# Shaping a minibinder against a DUF1292 protein

The surface covered by the binder was a patch of β-sheet and the helix beside it, on a DUF1292 domain-containing protein from Paenibacillus. It offered an exposed strand edge, several aromatic side chains and a scattering of acidic groups.

Target sequence: MELHIQEANMTKNADQSLQGNVVFRLEGYQFPYEISFFSKKGRDWDYSLHFTSESGDEEEFLKLDQRLTDDDDLFDALLDAALEQESEQ

Starting binder, 85 residues: SYVFVAKLKDGDGEFKRVLIRKATGSFDKENKIYTVTLVDRDGKEIEIEAPEENVTITENGDATVIYDSSGDYRFISIKDFKVVN

Modelled complex:
């Protein structure tokens, strides 16, 4: 198993925009990371990547951030994990 | 204690990936604009501006900033954000 979701959520803001957060581990990466998602209308998504409280490795982090823009399957898996939390409301 | 990546428009108009270690802000009540100062891993300060409606700050110090770079809106999520003014 390559991707492990540790936490996931999705929140709708007062202006109807959506913001999600996912904490995850990925095989081949030493540390867990957190990704935050944002969309004004739920169609186009932007993201921001963070260390967790466990800290991380900066060079690994930059490679992961690049991979998020190049690997649509990984990006979609993380986004789907967050979106699944919204559908349970 | 948190590190994050910001995708910032540089002086050439191109977005670049910048590793940010610290972020603070000041608020101009007259113009309703936040000035956000980002400190990269080398200690370099980078300033961006966002109108009040594009900045959300929680009591825990987490912030979301949406800023306009020549009509292209970008999202930055910030941990440990402090308003210093």
């Amino acid at each position: 198993m390559e991707l492990h979701i540790q936490e996931a959520n999705m929140t709708k803001n007062a202006d109807q925009s959506l913001q999600g957060n996912v904490v995850f581990r990925l095989e081949g990466y030493q540390f867990p990371y957190e990704i935050s998602f944002f969309s004004k209308k739920g169609r186009d998504w932007d993201y921001s990547l963070h260390f967790t409280s466990e800290s991380g490795d900066e060079e690994e982090f930059l490679k992961l951030d690049q991979r998020l823009t190049d690997d649509d399957d990984l990006f979609d898996a993380l986004l789907d994990a967050a979106l699944e939390q919204e559908s349970e409301q | 204690s948190y590190v994050f990546v910001a995708k910032l428009k540089d002086g050439d108009g191109e977005f670049k990936r910048v590793l940010i270690r610290k972020a603070t802000g000041s608020f101009d009540k007259e113009n309703k604009i936040y000035t956000v100062t980002l400190v990269d891993r080398d200690g370099k300060e980078i300033e961006i501006e966002a109108p009040e409606e594009n900045v959300t700050i929680t009591e825990n110090g987490d912030a979301t900033v949406i800023y306009d770079s020549s009509g292209d809106y970008r999202f930055i999520s910030i941990k440990d954000f402090k308003v210093v003014n």

At the start, binder Val3 and Val5 formed backbone hydrogen bonds with target Phe51 and Leu49, extending the sheet. The binder's second strand faced the target helix from Glu58 to Gln66, and its seventh lay across the sheet around target Ser36 and Ser48.

All structures and changes in binding described here were computed, and none was measured. Each round introduced mutations into the best design so far, called the reference, and compared the result with it.

## Round 1: R21L + R41N

R21L + R41N was predicted to impair binding. In the reference, binder Arg21 and Arg41 formed salt bridges with target Glu58, and neither leucine nor asparagine carries the charge to replace them. The variant could not be placed reliably on the target, so lost charge pairing was only a plausible explanation. The starting design remained the reference.

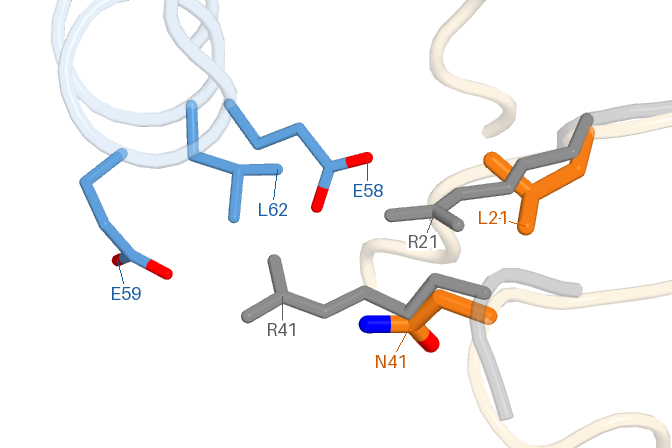
R21L + R41N, laid onto the earlier design's pose near target Glu58, Glu59 and Leu62, with old side chains gray, new ones orange and target residues blue. The close-ups each come from a single predicted structure, whose polar contacts are dashed; the description keeps to bonds found in a majority of the models.

## Round 2: F75L + K79Y

F75L + K79Y was computed to be strongly unfavorable and was discarded. Binder Phe75 had rested against target Ser36, Phe38, Asp46, Tyr47 and Ser48, while binder Lys79 paired with target Glu34 and leaned on His50. Leucine lacks a broad, flat ring, and tyrosine lacks a positive charge. Either loss could have mattered, but no dependable pose emerged.

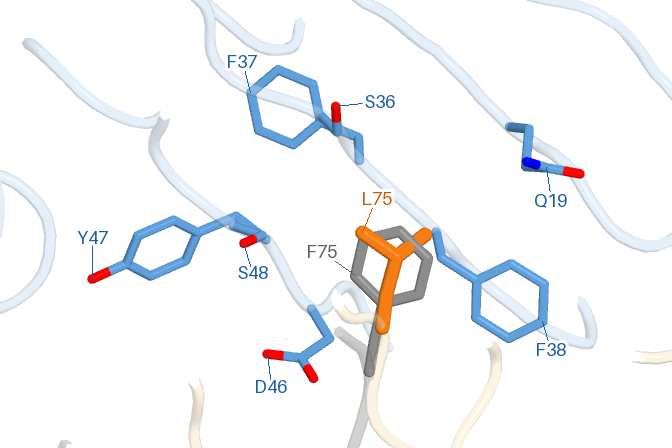
F75L, with target Ser36, Phe38, Asp46, Tyr47 and Ser48.

## Round 3: F4I + S77L

Predicted binding was essentially unchanged by F4I + S77L. Binder Ile4 touched target His50, as the phenylalanine had. Binder Leu77 traded the serine's hydrogen bonds to His50 for packing against target Ser36 and His50, while binder Lys7 lost its hold on target Tyr47. The new packing may have offset the lost polar contacts. The reference stood.

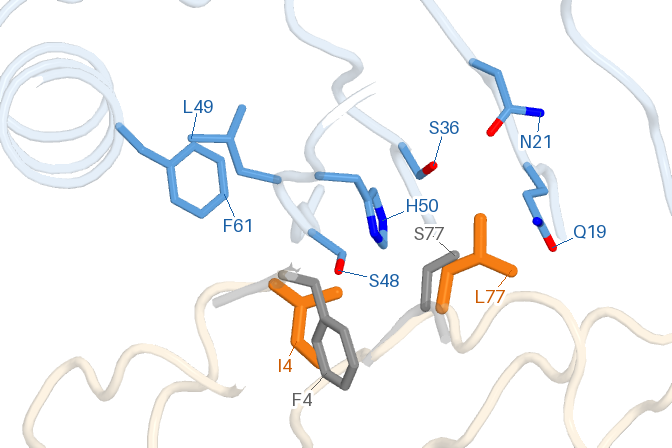
F4I + S77L, with target Ser36, Ser48, Leu49 and His50.

## Round 4: Y2L + F75Y

Y2L + F75Y was computed to be about neutral and was not kept. Binder Tyr2 had lain along the target loop of Phe51, Thr52 and Ser53, where leucine found no lasting contact. Binder Tyr75 retained the backbone hydrogen bond to target Asp46 and packed on Ser36, Phe37, Phe38 and Asp46, though no longer on Tyr47 or Ser48. This suggested that the site accepted another aromatic ring and that the loop contact was dispensable.

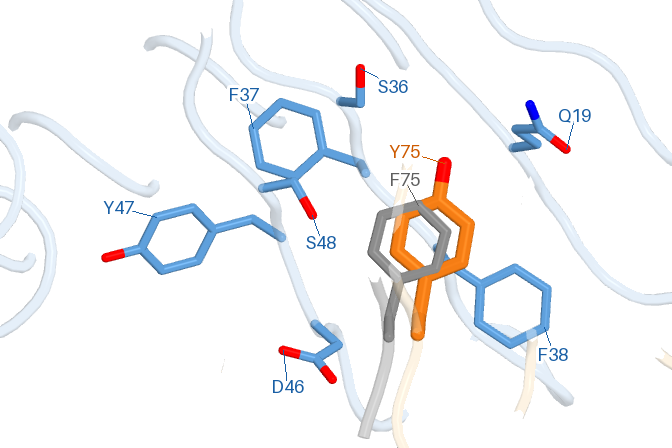
F75Y, with target Ser36, Phe37, Phe38 and Asp46.

## Round 5: R17K + L19K

A large impairment of binding was predicted for R17K + L19K, which was dropped. Binder Arg17 had stretched along target Leu62, Asp65 and Gln66, forming a salt bridge to the aspartate and a hydrogen bond to the glutamine. Binder Leu19 had packed on target Glu58 and Phe61. Lysine lacks arginine's broad hydrogen-bonding head, and at position 19 it would bring a charge to a partly hydrophobic site. With the variant's placement uncertain, these reasons remained inferences.

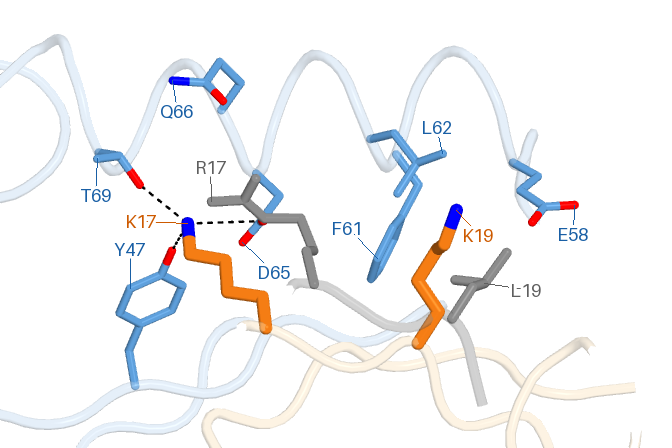
R17K + L19K, with target Glu58, Phe61, Leu62, Asp65 and Gln66.

## Round 6: V5L + L19I

V5L + L19I was predicted to improve binding and became the reference. Binder Leu5 preserved the backbone hydrogen bond to target Leu49 and the packing on Phe61 and Asp65, and its longer side chain now packed on Leu49 too. Binder Ile19 added target Leu62 to its contacts with Glu58 and Phe61. Fuller hydrophobic packing probably outweighed the loss of contact between binder Lys7 and target Tyr47, though neither mutation could be credited alone.

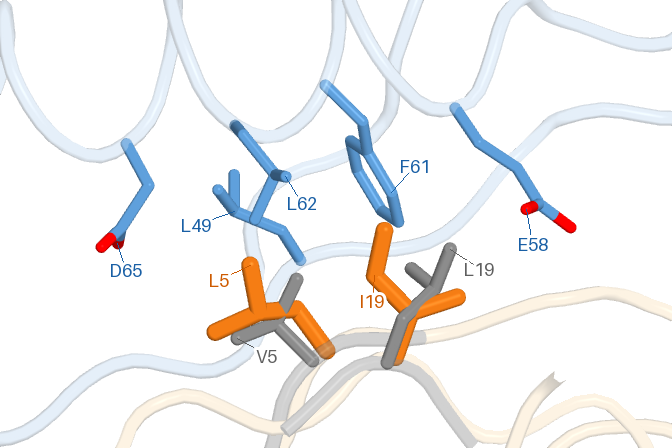
V5L + L19I, with target Leu49, Glu58, Phe61, Leu62 and Asp65.

## Round 7: I76V + S77A

For I76V + S77A, the computed effect was negligible. Binder position 76 only grazed target Ser48 with either side chain. Binder Ala77 lacked the serine hydroxyl that had bonded to target His50, but it packed on that histidine and made backbone hydrogen bonds to Ser48 and His50. As in round 3, the hydroxyl appeared replaceable. The reference was retained.

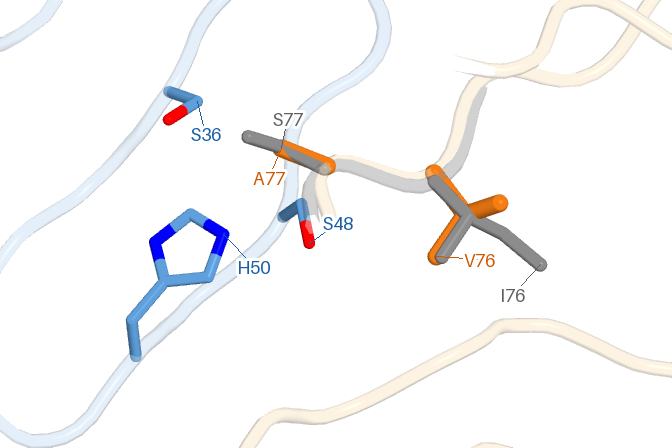
I76V + S77A, with target Ser36, Ser48 and His50.

## Round 8: L5F + R21G

L5F + R21G was computed to be highly unfavorable and was set aside. Binder Leu5 had fitted among target Leu49, Phe61 and Asp65, a space that a rigid ring may have overfilled. Glycine at binder position 21 removed the charge facing target Glu58 and could also have loosened the strand. As in round 1, a variant lacking Arg21 yielded no trustworthy complex, but each time another mutation was present.

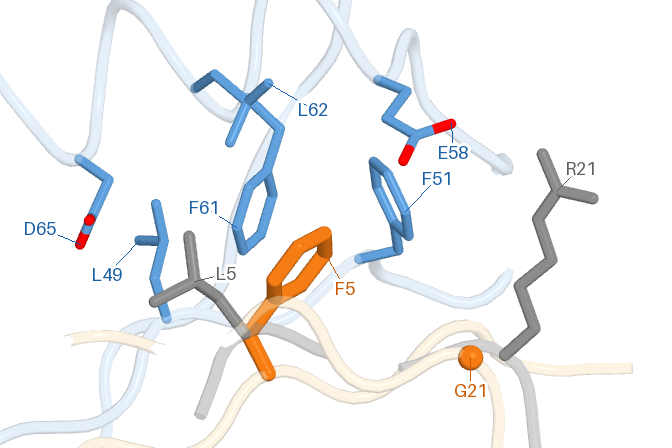
L5F + R21G, with target Leu49, Glu58, Phe61 and Asp65.

## Round 9: L5V + K9P

Binding was predicted to be impaired by L5V + K9P, so Leu5 and Lys9 stayed. Valine at binder position 5 kept the backbone bond to target Leu49 but no longer packed against it, and a salt bridge from binder Arg41 to target Glu59 disappeared. Binder position 9 had no regular target contact before or after. Proline lacks a backbone NH, however, and may have disturbed the strand, so the shorter valine was not necessarily responsible.

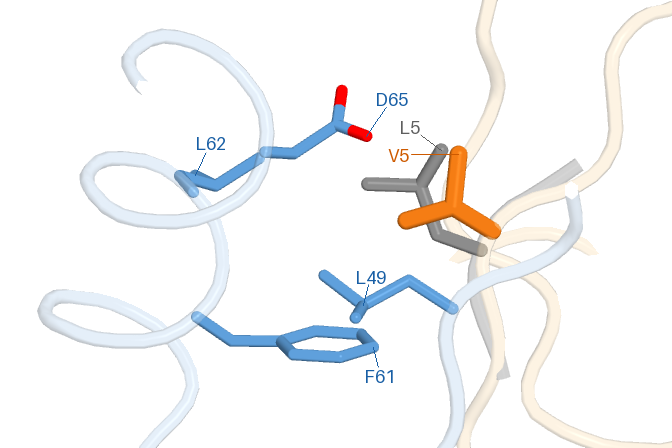
L5V, with target Leu49, Phe61, Leu62 and Asp65.

## Round 10: T64N + I76A

T64N + I76A was computed to be favorable and was carried forward. Binder Asn64 hydrogen-bonded to target Gln19 just as threonine had, and binder Ala76, like isoleucine, only brushed target Ser48. The clearer changes lay elsewhere: binder Lys7 regained its hydrogen bond to target Tyr47 and formed a salt bridge with Asp65, while binder Arg17 packed on target Leu62. A subtle reseating of the binder may have explained the gain.

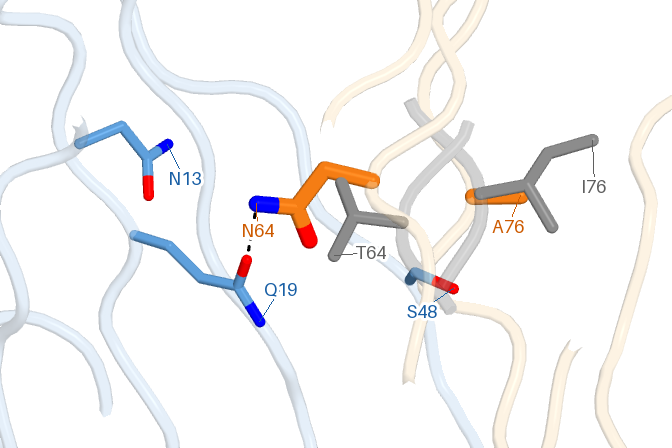
T64N + I76A, with target Asn13, Gln19 and Ser48.

## Round 11: V3A + F4H

V3A + F4H was predicted to impair binding severely and was rejected. Binder Ala3 kept the backbone bond and packing with target Phe51 but fell short of Phe61, which valine had reached. Binder His4 still touched target His50, though with a more polar ring. Nearby, binder Tyr2 slipped off target Thr52 and Ser53. Despite some new contacts elsewhere, reduced hydrophobic bulk at the strand edge was a likely cause.

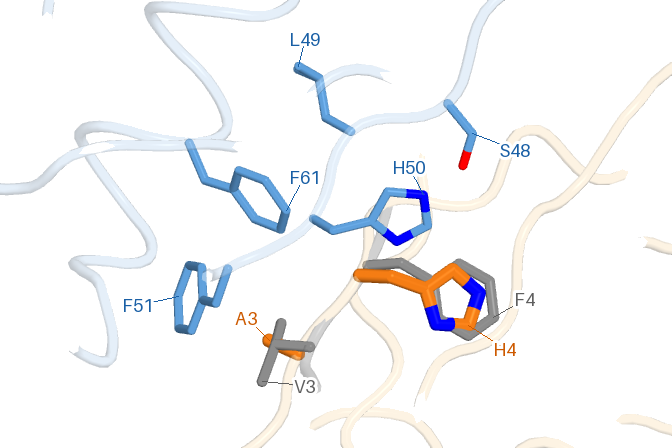
V3A + F4H, with target Leu49, His50, Phe51 and Phe61.

## Round 12: N64L + A76G

The computed effect of N64L + A76G was unfavorable, leaving the reference in place. Binder Leu64 could not reproduce asparagine's hydrogen bond to target Gln19 and made no persistent contact. Binder Gly76 remained at the fringe of target Ser48, but its neighbor Phe75 lost the backbone bond to target Asp46. Both the missing polar group and a more flexible strand could have contributed.

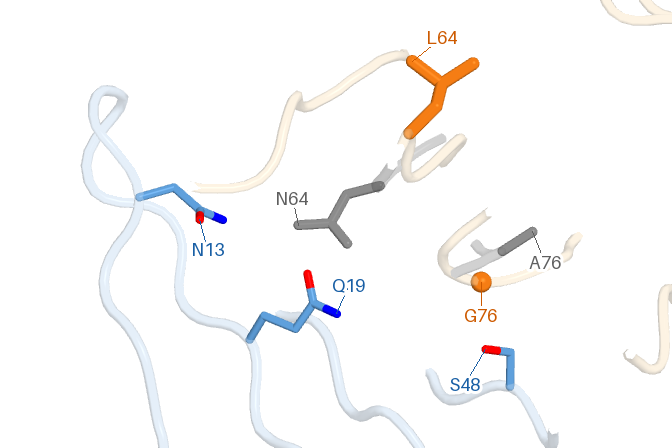
N64L + A76G, with target Asn13, Gln19 and Ser48.

## Round 13: P51K + V65I

With P51K + V65I, binding was predicted to improve, and this variant became the reference. Neither binder position touched the target consistently before or after, so the contacts did not explain the gain. Replacing a strand proline may have steadied the fold, as might the slightly larger isoleucine, and added positive charge may have suited the acidic target.

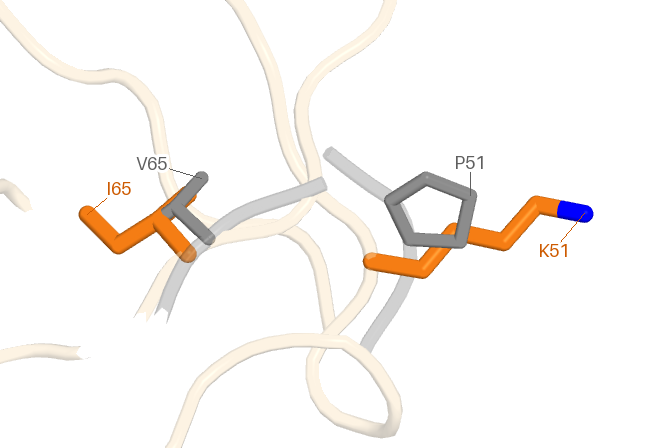
P51K + V65I, with no target residue close enough to be drawn.

## Round 14: N31T + V36I

N31T + V36I was computed to be unfavorable and was not adopted. Binder position 31, in a loop, and position 36, in the third strand, made no sustained target contact in either design. The interface offered no explanation, though altered loop shape or internal packing was possible.

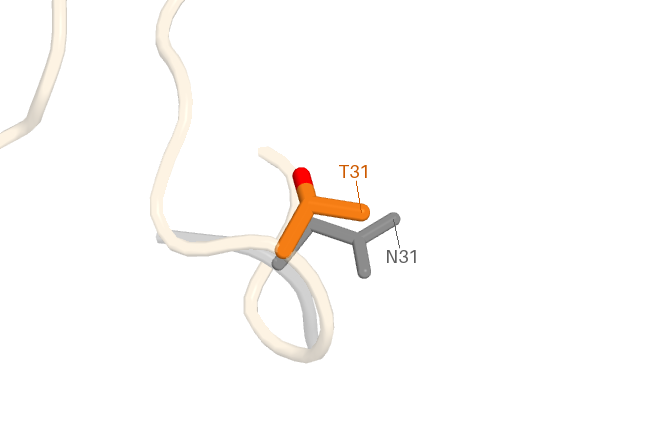
N31T, with no target residue near enough to be shown.

## Round 15: F15Y + D68E

The prediction for F15Y + D68E was impaired binding, and the reference was kept. The mutations added a hydroxyl and lengthened an acidic side chain, at binder positions with no steady target contact. Binder Lys79 stopped packing on target His50, which hinted at an indirect effect without establishing a cause.

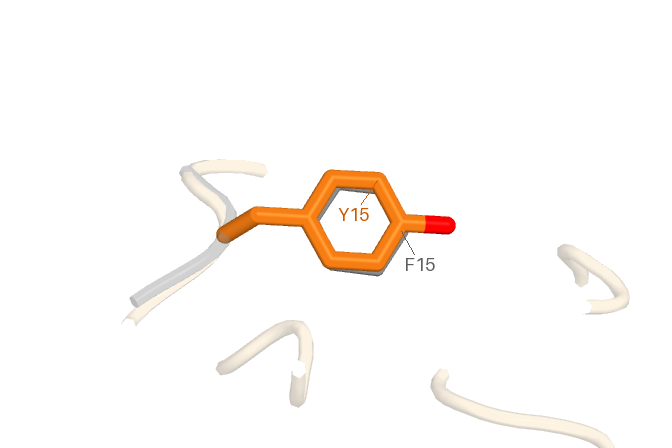
F15Y, with no target residue within drawing distance.

## Round 16: K22E + A76I

K22E + A76I was predicted to impair binding and was discarded. Binder position 22 stayed out of regular contact, and the restored Ile76 hardly met target Ser48. Binder Val3 lost its packing on target Phe61. Reversing a positive charge may have been costly against an acidic target, or the bulkier position 76 may have undone part of the gain in round 10.

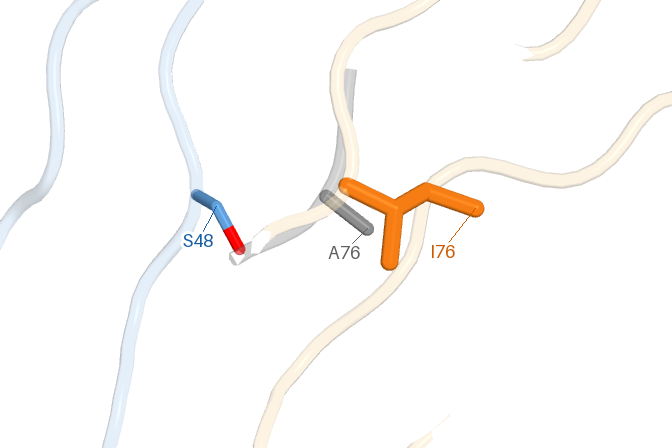
A76I, with target Ser48.

## The resulting design

The best design came from round 13 and carried V5L + L19I + T64N + I76A + P51K + V65I. It was predicted to bind far better than the starting design, with a confidently modelled interface.

Final sequence: SYVFLAKLKDGDGEFKRVIIRKATGSFDKENKIYTVTLVDRDGKEIEIEAKEENVTITENGDANIIYDSSGDYRFASIKDFKVVN

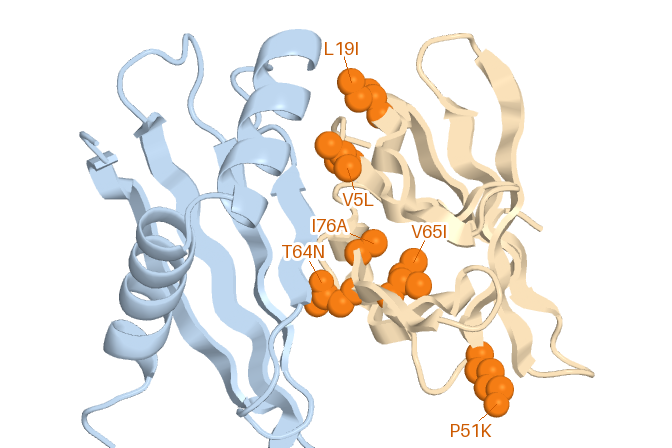
The whole final complex, with the target pale blue, the binder pale orange and side chains that differ from the start as orange spheres.

## What this target wants from a binder

The predictions favored a binder strand paired with target Leu49 and Phe51, carrying medium-sized hydrophobic side chains: Val3 and Leu5 toward target Phe61, and a nonpolar residue at position 4 against target His50. Binder Ile19 continued this packing on the target helix at Leu62. Across the sheet, an aromatic ring at binder position 75 covered the patch around target Phe38, with Ile66 of the binder alongside.

Around this core, the favored designs matched acids with bases. Binder Lys7 and Arg17 met target Asp65, Arg21 met Glu58, Arg74 met Asp46, and Lys79 met Glu34. A hydrogen-bonding side chain at binder position 64 suited target Gln19. Binder positions 2 and 77 appeared tolerant, and alanine sufficed at 76.

Because mutations came in pairs, the cautions were inferences. The predictions argued against removing these positive charges, shrinking binder position 3, enlarging position 5 to a ring, charging position 19, losing the ring at 75, and putting glycine or proline into the binder's strands.